Q: What surface of the target does the binder cover?

A: A largely helical face and a neighboring stretch of strand on ParE, a plasmid stabilization system protein from Belliella. Every structure and outcome here is computed, not measured in a laboratory.

Q: The target sequence is MNYKVVWTEEAEISLSEVIDYLDKKWYQKQVLRFLEKLDKTISIVRETPLIYPEFGPLKVRRALINKQTSLFFKIEKDDIIILSVRDNKRSPRF

The starting nanobody, numbered sequentially, is EVQLVESGGGLVQAGGSLRLSCVASGINARLVDMAWYRQPPGNERDWVATIYRGYTNYADSVKGRFTVSRDNAKNTLYLQMNSLEPEDTATYYCWDTLRQIWGQGTLVTVSS

Modelled complex:
Amino acid sequence: MNYKVVWTEEAEISLSEVIDYLDKKWYQKQVLRFLEKLDKTISIVRETPLIYPEFGPLKVRRALINKQTSLFFKIEKDDIIILSVRDNKRSPRF
Amino acid sequence: EVQLVESGGGLVQAGGSLRLSCVASGINARLVDMAWYRQPPGNERDWVATIYRGYTNYADSVKGRFTVSRDNAKNTLYLQMNSLEPEDTATYYCWDTLRQIWGQGTLVTVSS
């Protein structure tokens, strides 16, 4: 399945907030490592999105980026819609 | 739909320089998390460089010789390649990490 990956404005903002936090608290190397893990996570989500179970009434799915951070998405026809990137301790309510 | 188009490839002698460009076009075609990859003849694609905001990272084989940069106003990603070696011969691709989109590629041939 060749899903198109689409980012919402809220998803891009939430990514920026995660990067801002990492930049303030950690070294540049940790930011670059996070970005590498994000790329790999999106690739897996694009290839096999159905391995991630749905939760809640809005059919949201969650993929771990690392121990601290998750990628939230849904499937709409031939699109994977990235909804947010968030700290695992502050899961969004959908 | 966002599309990526590379240019600037060509034939260059060892020790020479080239600058590659990758132009993003389409609705909401802005650069966020971008990378360069290359595919040597008969081989798989290898990562070359990544850029996000002011953060850059490079493969060991190109550090000090290649520089990734971008011009957000022009939606253009650049790869400045200096001190080119025959081993740099490859088709170079830009990669939009967030959208998971490849460009079409531009061929760089470095002769000895």

Against this first baseline, does Tyr52→Leu + Gln100→Tyr bind less well?

A: Yes, far less well, by prediction. In the baseline, CDR2's Tyr52 rests on target Ile19 and Leu35, while CDR3's Gln100 hydrogen-bonds to Asp39 and touches Val5, Ile42, Ser43 and Arg46. The variant has no reliable pose, so neither substitution can be singled out.

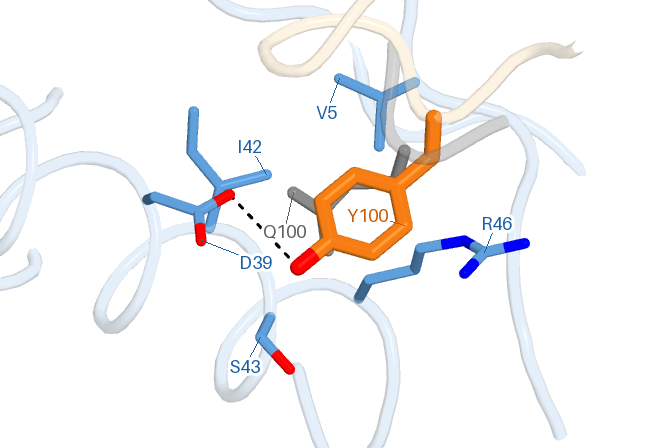
Gln100→Tyr near target Asp39, Ile42 and Arg46, with the old side chain gray, the new one orange and target residues blue. In every panel, a dashed line is a polar contact in that particular model; the text goes by what most predictions agree on, which may be fewer bonds.

Q: Is Thr56→Trp + Gln100→Phe worth making?

A: Probably not; predicted binding falls steeply, again without a dependable pose. CDR2's Thr56 only grazes target Gln28 and Leu32. Both rings tried at 100 remove the amide that bonds to target Asp39, and may fit poorly there.

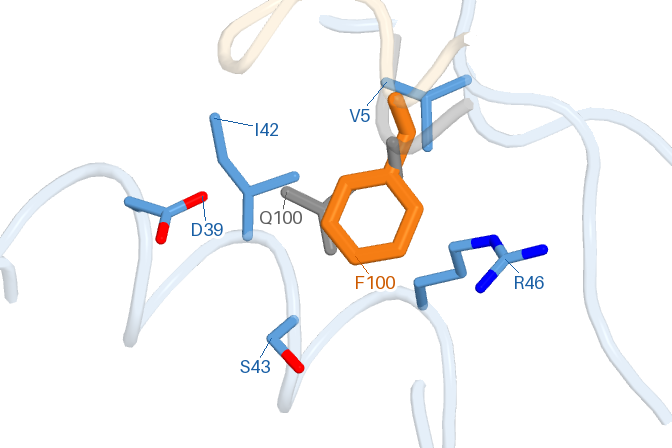
Gln100→Phe near target Asp39, Ile42 and Arg46.

Q: What is expected of Val32→Ile + Asp33→Trp?

A: Likely improved binding, making this the baseline. In CDR1, Ile32 reaches target Glu12, where valine had no steady contact. Asp33 only brushed target Leu35, but tryptophan covers Leu35, Leu38 and Asp39. Replacing an acid near a greasy, partly acidic patch plausibly outweighs the hydrogen bonds to Asp39 that binder Trp95 and Gln100 lose.

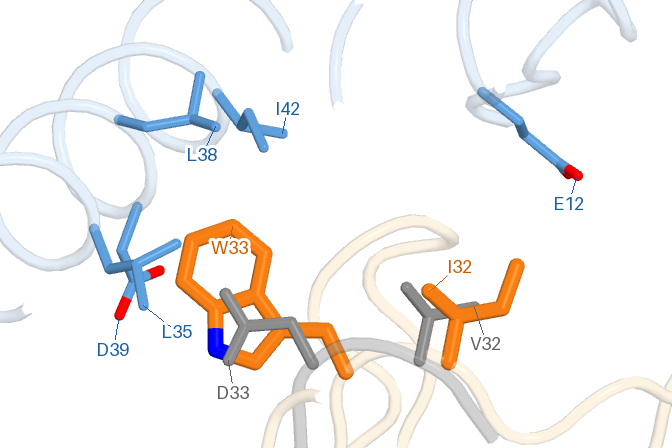
Val32→Ile and Asp33→Trp with target Glu12, Leu35, Leu38 and Asp39.

Q: Weaker or stronger with Arg53→Thr + Leu98→Ile?

A: Much weaker in the prediction, with no trustworthy pose. CDR2's Arg53 had hydrogen bonds to target Ser16 and a salt bridge to Asp20. CDR3's Leu98 lay against target Trp7, also bonding to it through the backbone. Isoleucine's earlier branch might disturb that fit.

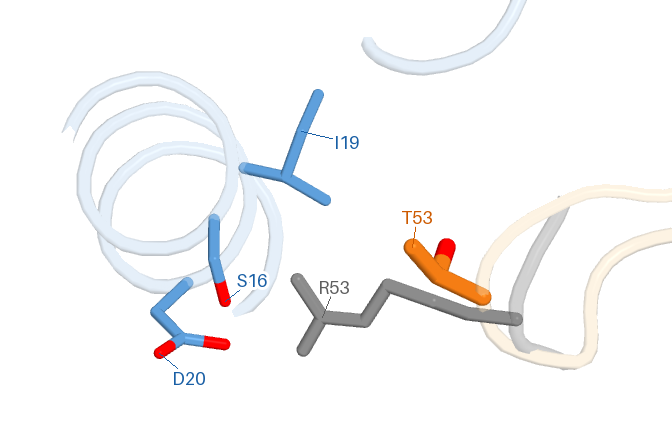
Arg53→Thr, laid onto the earlier design's pose, near target Ser16, Ile19 and Asp20.

Q: Would Tyr52→Leu + Thr97→Arg be an upgrade?

A: No, a large predicted downgrade. Leucine removes a ring spanning target Leu15, Ile19 and Leu35. Arginine might pair with target Asp39, which CDR3's Thr97 touches, but no convincing pose emerges to show it.

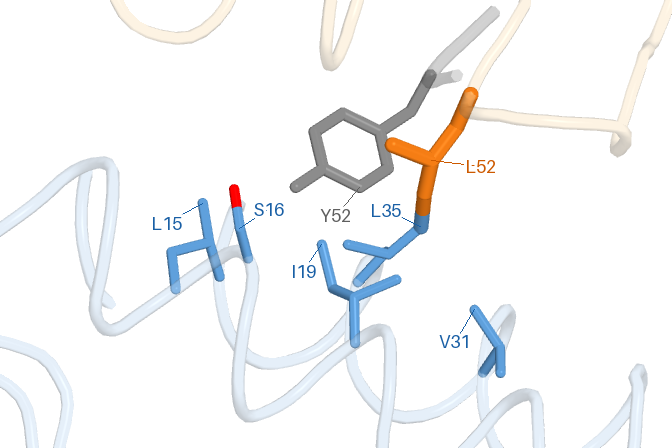
Tyr52→Leu near target Leu15, Ile19 and Leu35.

Q: Does Tyr52→Asp + Tyr55→Gln bind less well than the baseline?

A: Yes, the modelled loss is large and the pose uncertain. CDR2's Tyr55 had hydrogen-bonded to target Asp23 and covered Gln28, Val31 and Leu32. Trading both rings for polar side chains probably leaves the hydrophobic face poorly covered.

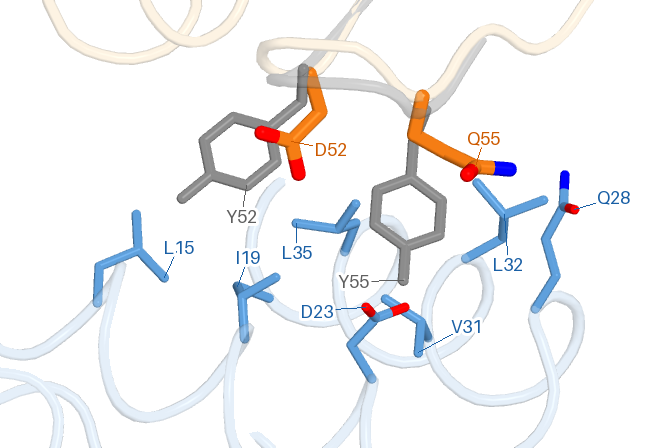
Tyr52→Asp and Tyr55→Gln, laid onto the earlier design's pose, near target Ile19, Asp23, Val31 and Leu35.

Q: Is Arg53→Gly + Asn57→Phe worthwhile?

A: Probably, yes. A gain is predicted, and this becomes the baseline. CDR2's Asn57 had no steady contact by now, whereas phenylalanine lies across target Gln28, Val31, Leu32 and Leu35. Binder Tyr55 shifts toward Ile19, and framework Trp47 meets target Leu32. The new packing seems to repay the loss of Arg53's polar bonds, though glycine may contribute too.

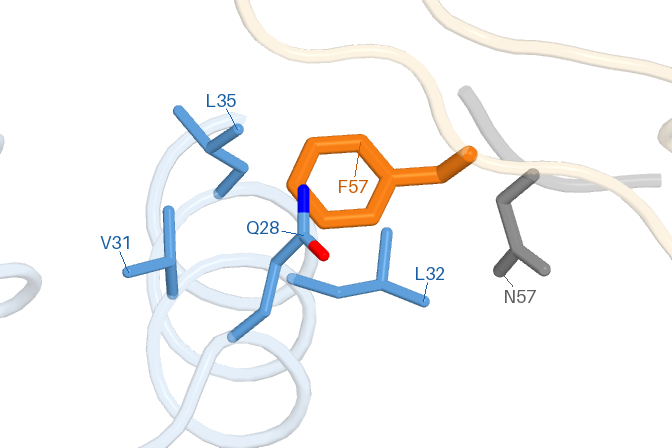
Asn57→Phe with target Gln28, Val31, Leu32 and Leu35.

Q: What is the outlook for Tyr52→Met + Tyr55→Lys?

A: Likely much impaired. Methionine still touches target Leu15, Ile19 and Leu35 but loses the hydrogen bond to Ser16's backbone. Lysine exchanges the hydrogen bond to target Asp23 for a salt bridge to Asp20. Flexible chains may be poor stand-ins for rigid rings, even with similar neighbors.

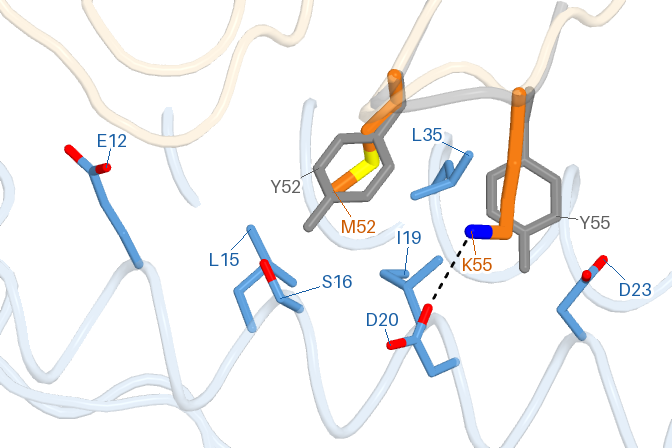
Tyr52→Met and Tyr55→Lys with target Leu15, Ile19, Asp20 and Asp23.

Q: Stronger or weaker with Thr97→Gln + Leu98→Phe?

A: Far weaker, as computed. Glutamine hydrogen-bonds to target Asp39, and phenylalanine touches Trp7, Glu12 and Leu15. However, the backbone bond to Trp7 disappears, as does binder Gln100's bond to Asp39, and binder Trp33 loses some packing. The larger side chains may unseat CDR3.

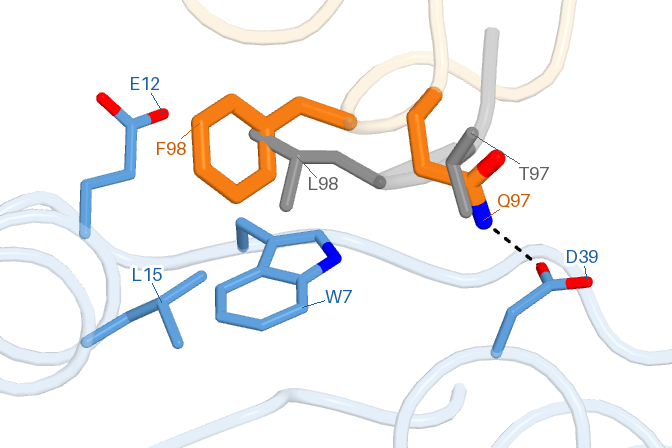
Thr97→Gln and Leu98→Phe with target Trp7, Glu12, Leu15 and Asp39.

Q: Suppose someone swaps in Trp33→Leu + Phe57→Asp. An upgrade?

A: No, a predicted downgrade. Tryptophan's reach across target Leu15, Leu35, Leu38, Asp39 and Ile42 shrinks to Leu35 alone. Aspartate keeps only target Leu32 and puts a charge beside hydrophobic side chains, which is probably costly.

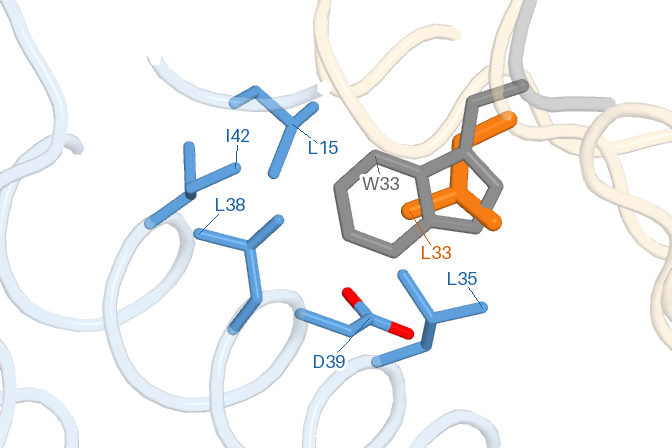
Trp33→Leu near target Leu35, Leu38 and Ile42.

Q: Does Tyr52→Leu + Phe57→Met weaken binding?

A: Yes, the prediction is far worse, and the binder cannot be placed reliably. Both substitutions remove rings from the target's hydrophobic face. Leucine at 52 has now fared badly with three different partners, which casts suspicion on it.

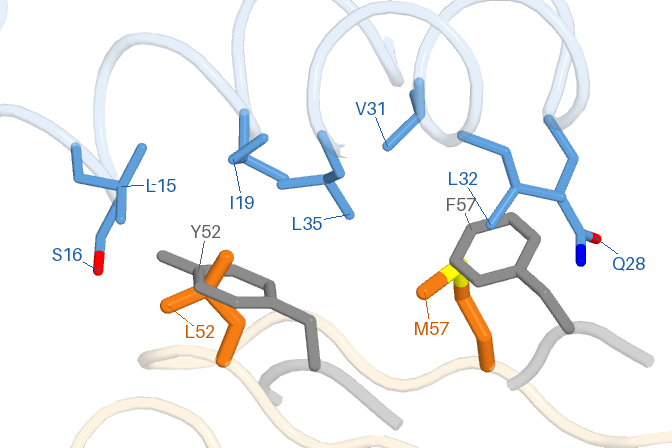
Tyr52→Leu and Phe57→Met near target Ile19, Val31, Leu32 and Leu35.

Q: What about Trp33→Leu + Thr97→Ile?

A: Probably worth it; predicted binding rises, and it becomes the baseline. Leu33 again touches only target Leu35, and Ile97 sits against Asp39 as threonine did. Binder Trp95 gains packing on Asp39 and Leu98 on Leu15, while Tyr52 loses Leu15 and Leu35. CDR3 may settle more snugly. The earlier loss with Leu33 now points toward its partner, Asp57.

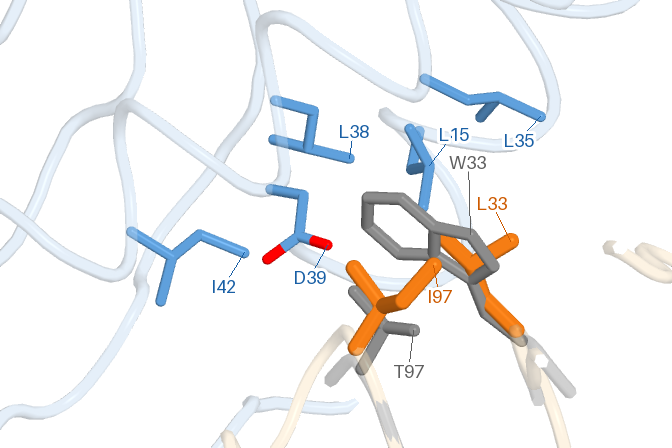
Trp33→Leu and Thr97→Ile with target Leu35, Leu38 and Asp39.

Q: How should Tyr52→Phe + Phe57→Tyr fare?

A: Binding is likely impaired. Phe52 adds target Leu15 and Ser16 to Ile19, and Tyr57 adds Leu35, while binder Tyr55's hydrogen bond moves from Asp23 to Asp20. These contacts do not clearly explain the loss.

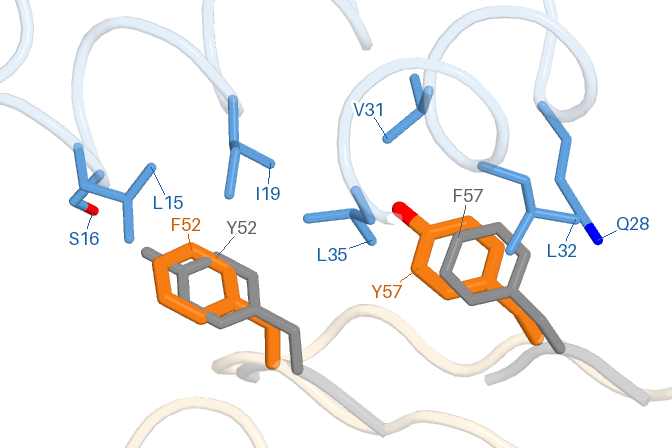
Tyr52→Phe and Phe57→Tyr with target Leu15, Ile19, Val31 and Leu35.

Q: Weaker or stronger with Ile32→Leu + Phe57→Met?

A: Weaker, by prediction. The binder's new Leu32 still touches target Glu12. Methionine keeps target Gln28 and Leu32 but misses Val31. Binder Tyr55 picks up Val31, giving up Ile19 and its bond to Asp23, so the ring at 57 may help position its neighbor.

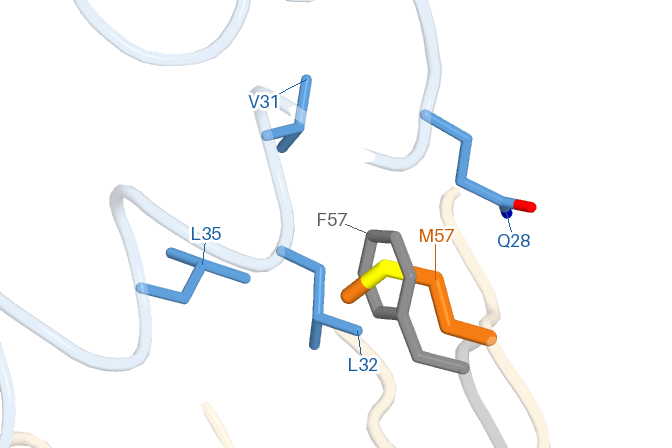
Phe57→Met near target Gln28, Val31 and Leu32.

Q: Would Phe57→Asn + Arg99→Lys be an upgrade?

A: No, a steep predicted downgrade. Asparagine retains only target Leu32, and binder Trp47 loses its contact there. Either side chain at CDR3's position 99 merely skims target Val5, so the missing ring is the likelier cause.

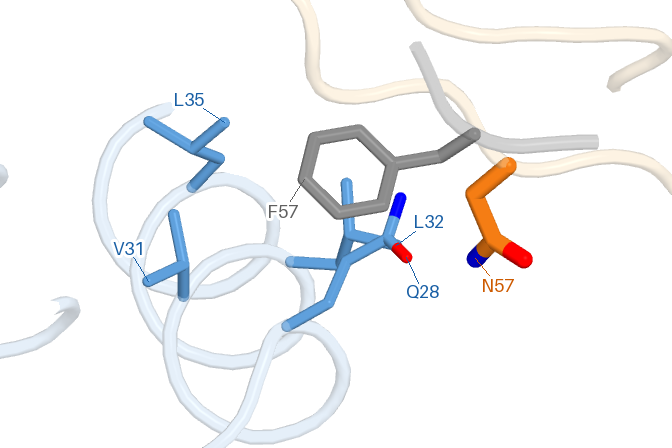
Phe57→Asn near target Gln28, Val31 and Leu32.

Q: Does Phe57→Leu + Arg99→Trp bind less well?

A: Yes, much less well in the prediction. Leucine touches target Gln28 and Leu32 but not Val31, and tryptophan hardly meets Val5. So small a contact change does not explain so large a drop; Arg99 may matter indirectly.

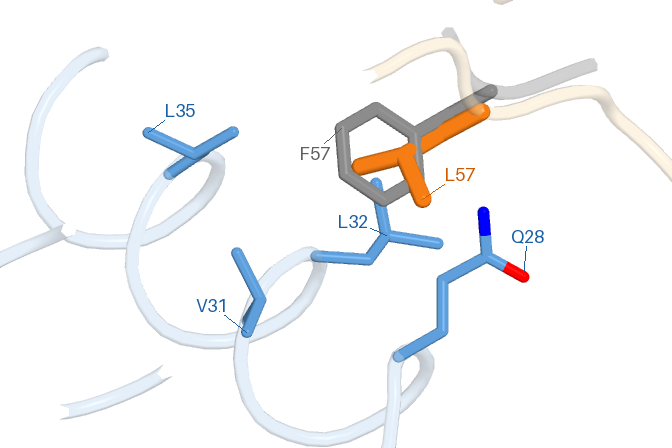
Phe57→Leu near target Gln28, Val31 and Leu32.

Q: Is Met34→Ala + Ile97→Arg worth it?

A: Probably not; binding is expected to fall sharply. Arginine forms a salt bridge with target Asp39 and bonds to Leu35's backbone, but binder Trp95 loses its Asp39 bond and Leu98 loses Leu15. Arginine may crowd them. CDR1's position 34 has no steady target contact either way, though alanine could loosen the nanobody's core.

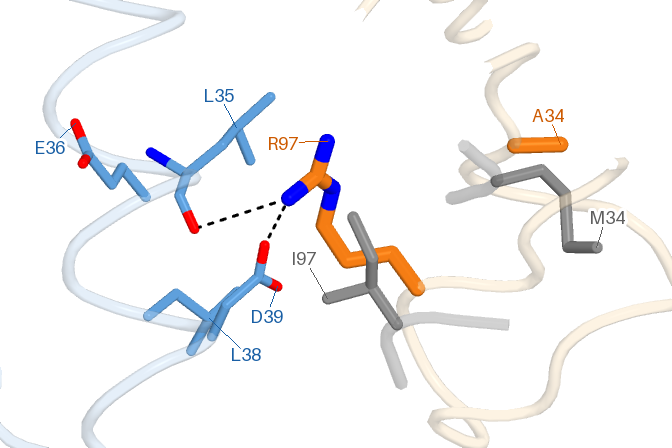
Met34→Ala and Ile97→Arg, with target Leu35, Leu38 and Asp39.

Q: Which design is best overall?

A: The one carrying Val32→Ile + Asp33→Leu + Arg53→Gly + Asn57→Phe + Thr97→Ile. It is predicted to bind far better than the start, with a confidently modelled interface.

Its sequence is EVQLVESGGGLVQAGGSLRLSCVASGINARLILMAWYRQPPGNERDWVATIYGGYTFYADSVKGRFTVSRDNAKNTLYLQMNSLEPEDTATYYCWDILRQIWGQGTLVTVSS

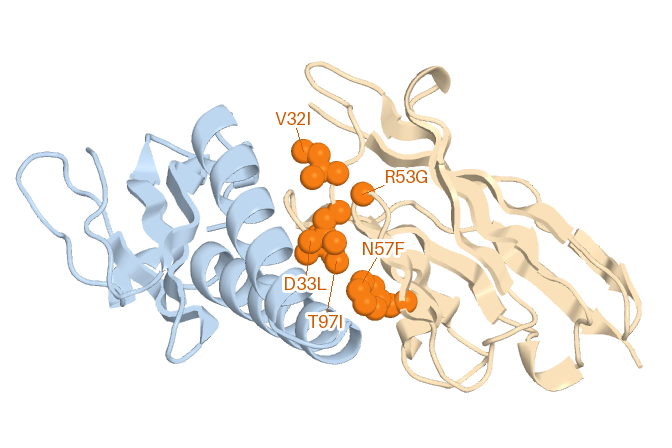
The whole final complex, target pale blue and binder pale orange, with side chains that differ from the start as orange spheres.

Q: What does this target want from a binder?

A: The predictions favor aromatic cover from CDR2: Tyr52 on target Ile19, Tyr55 on Ile19 and bonded to Asp23, and Phe57 across Gln28, Val31 and Leu32, with framework Trp47 alongside. In CDR1, they favor a hydrophobic side chain at 33 against target Leu35, with Ile32 and the charged Arg30 meeting Glu12. In CDR3, Leu98 holds target Trp7 and Leu15, while Trp95 and Gln100 donate hydrogen bonds to Asp39 beside a compact Ile97.

They disfavor replacing the rings at 52, 55 and 57, long polar chains at 97, and aromatics at 100, although substitutions always come in pairs here, so individual blame is inferred. A new salt bridge is no guarantee of better predicted binding, and seems a poor trade for close hydrophobic packing.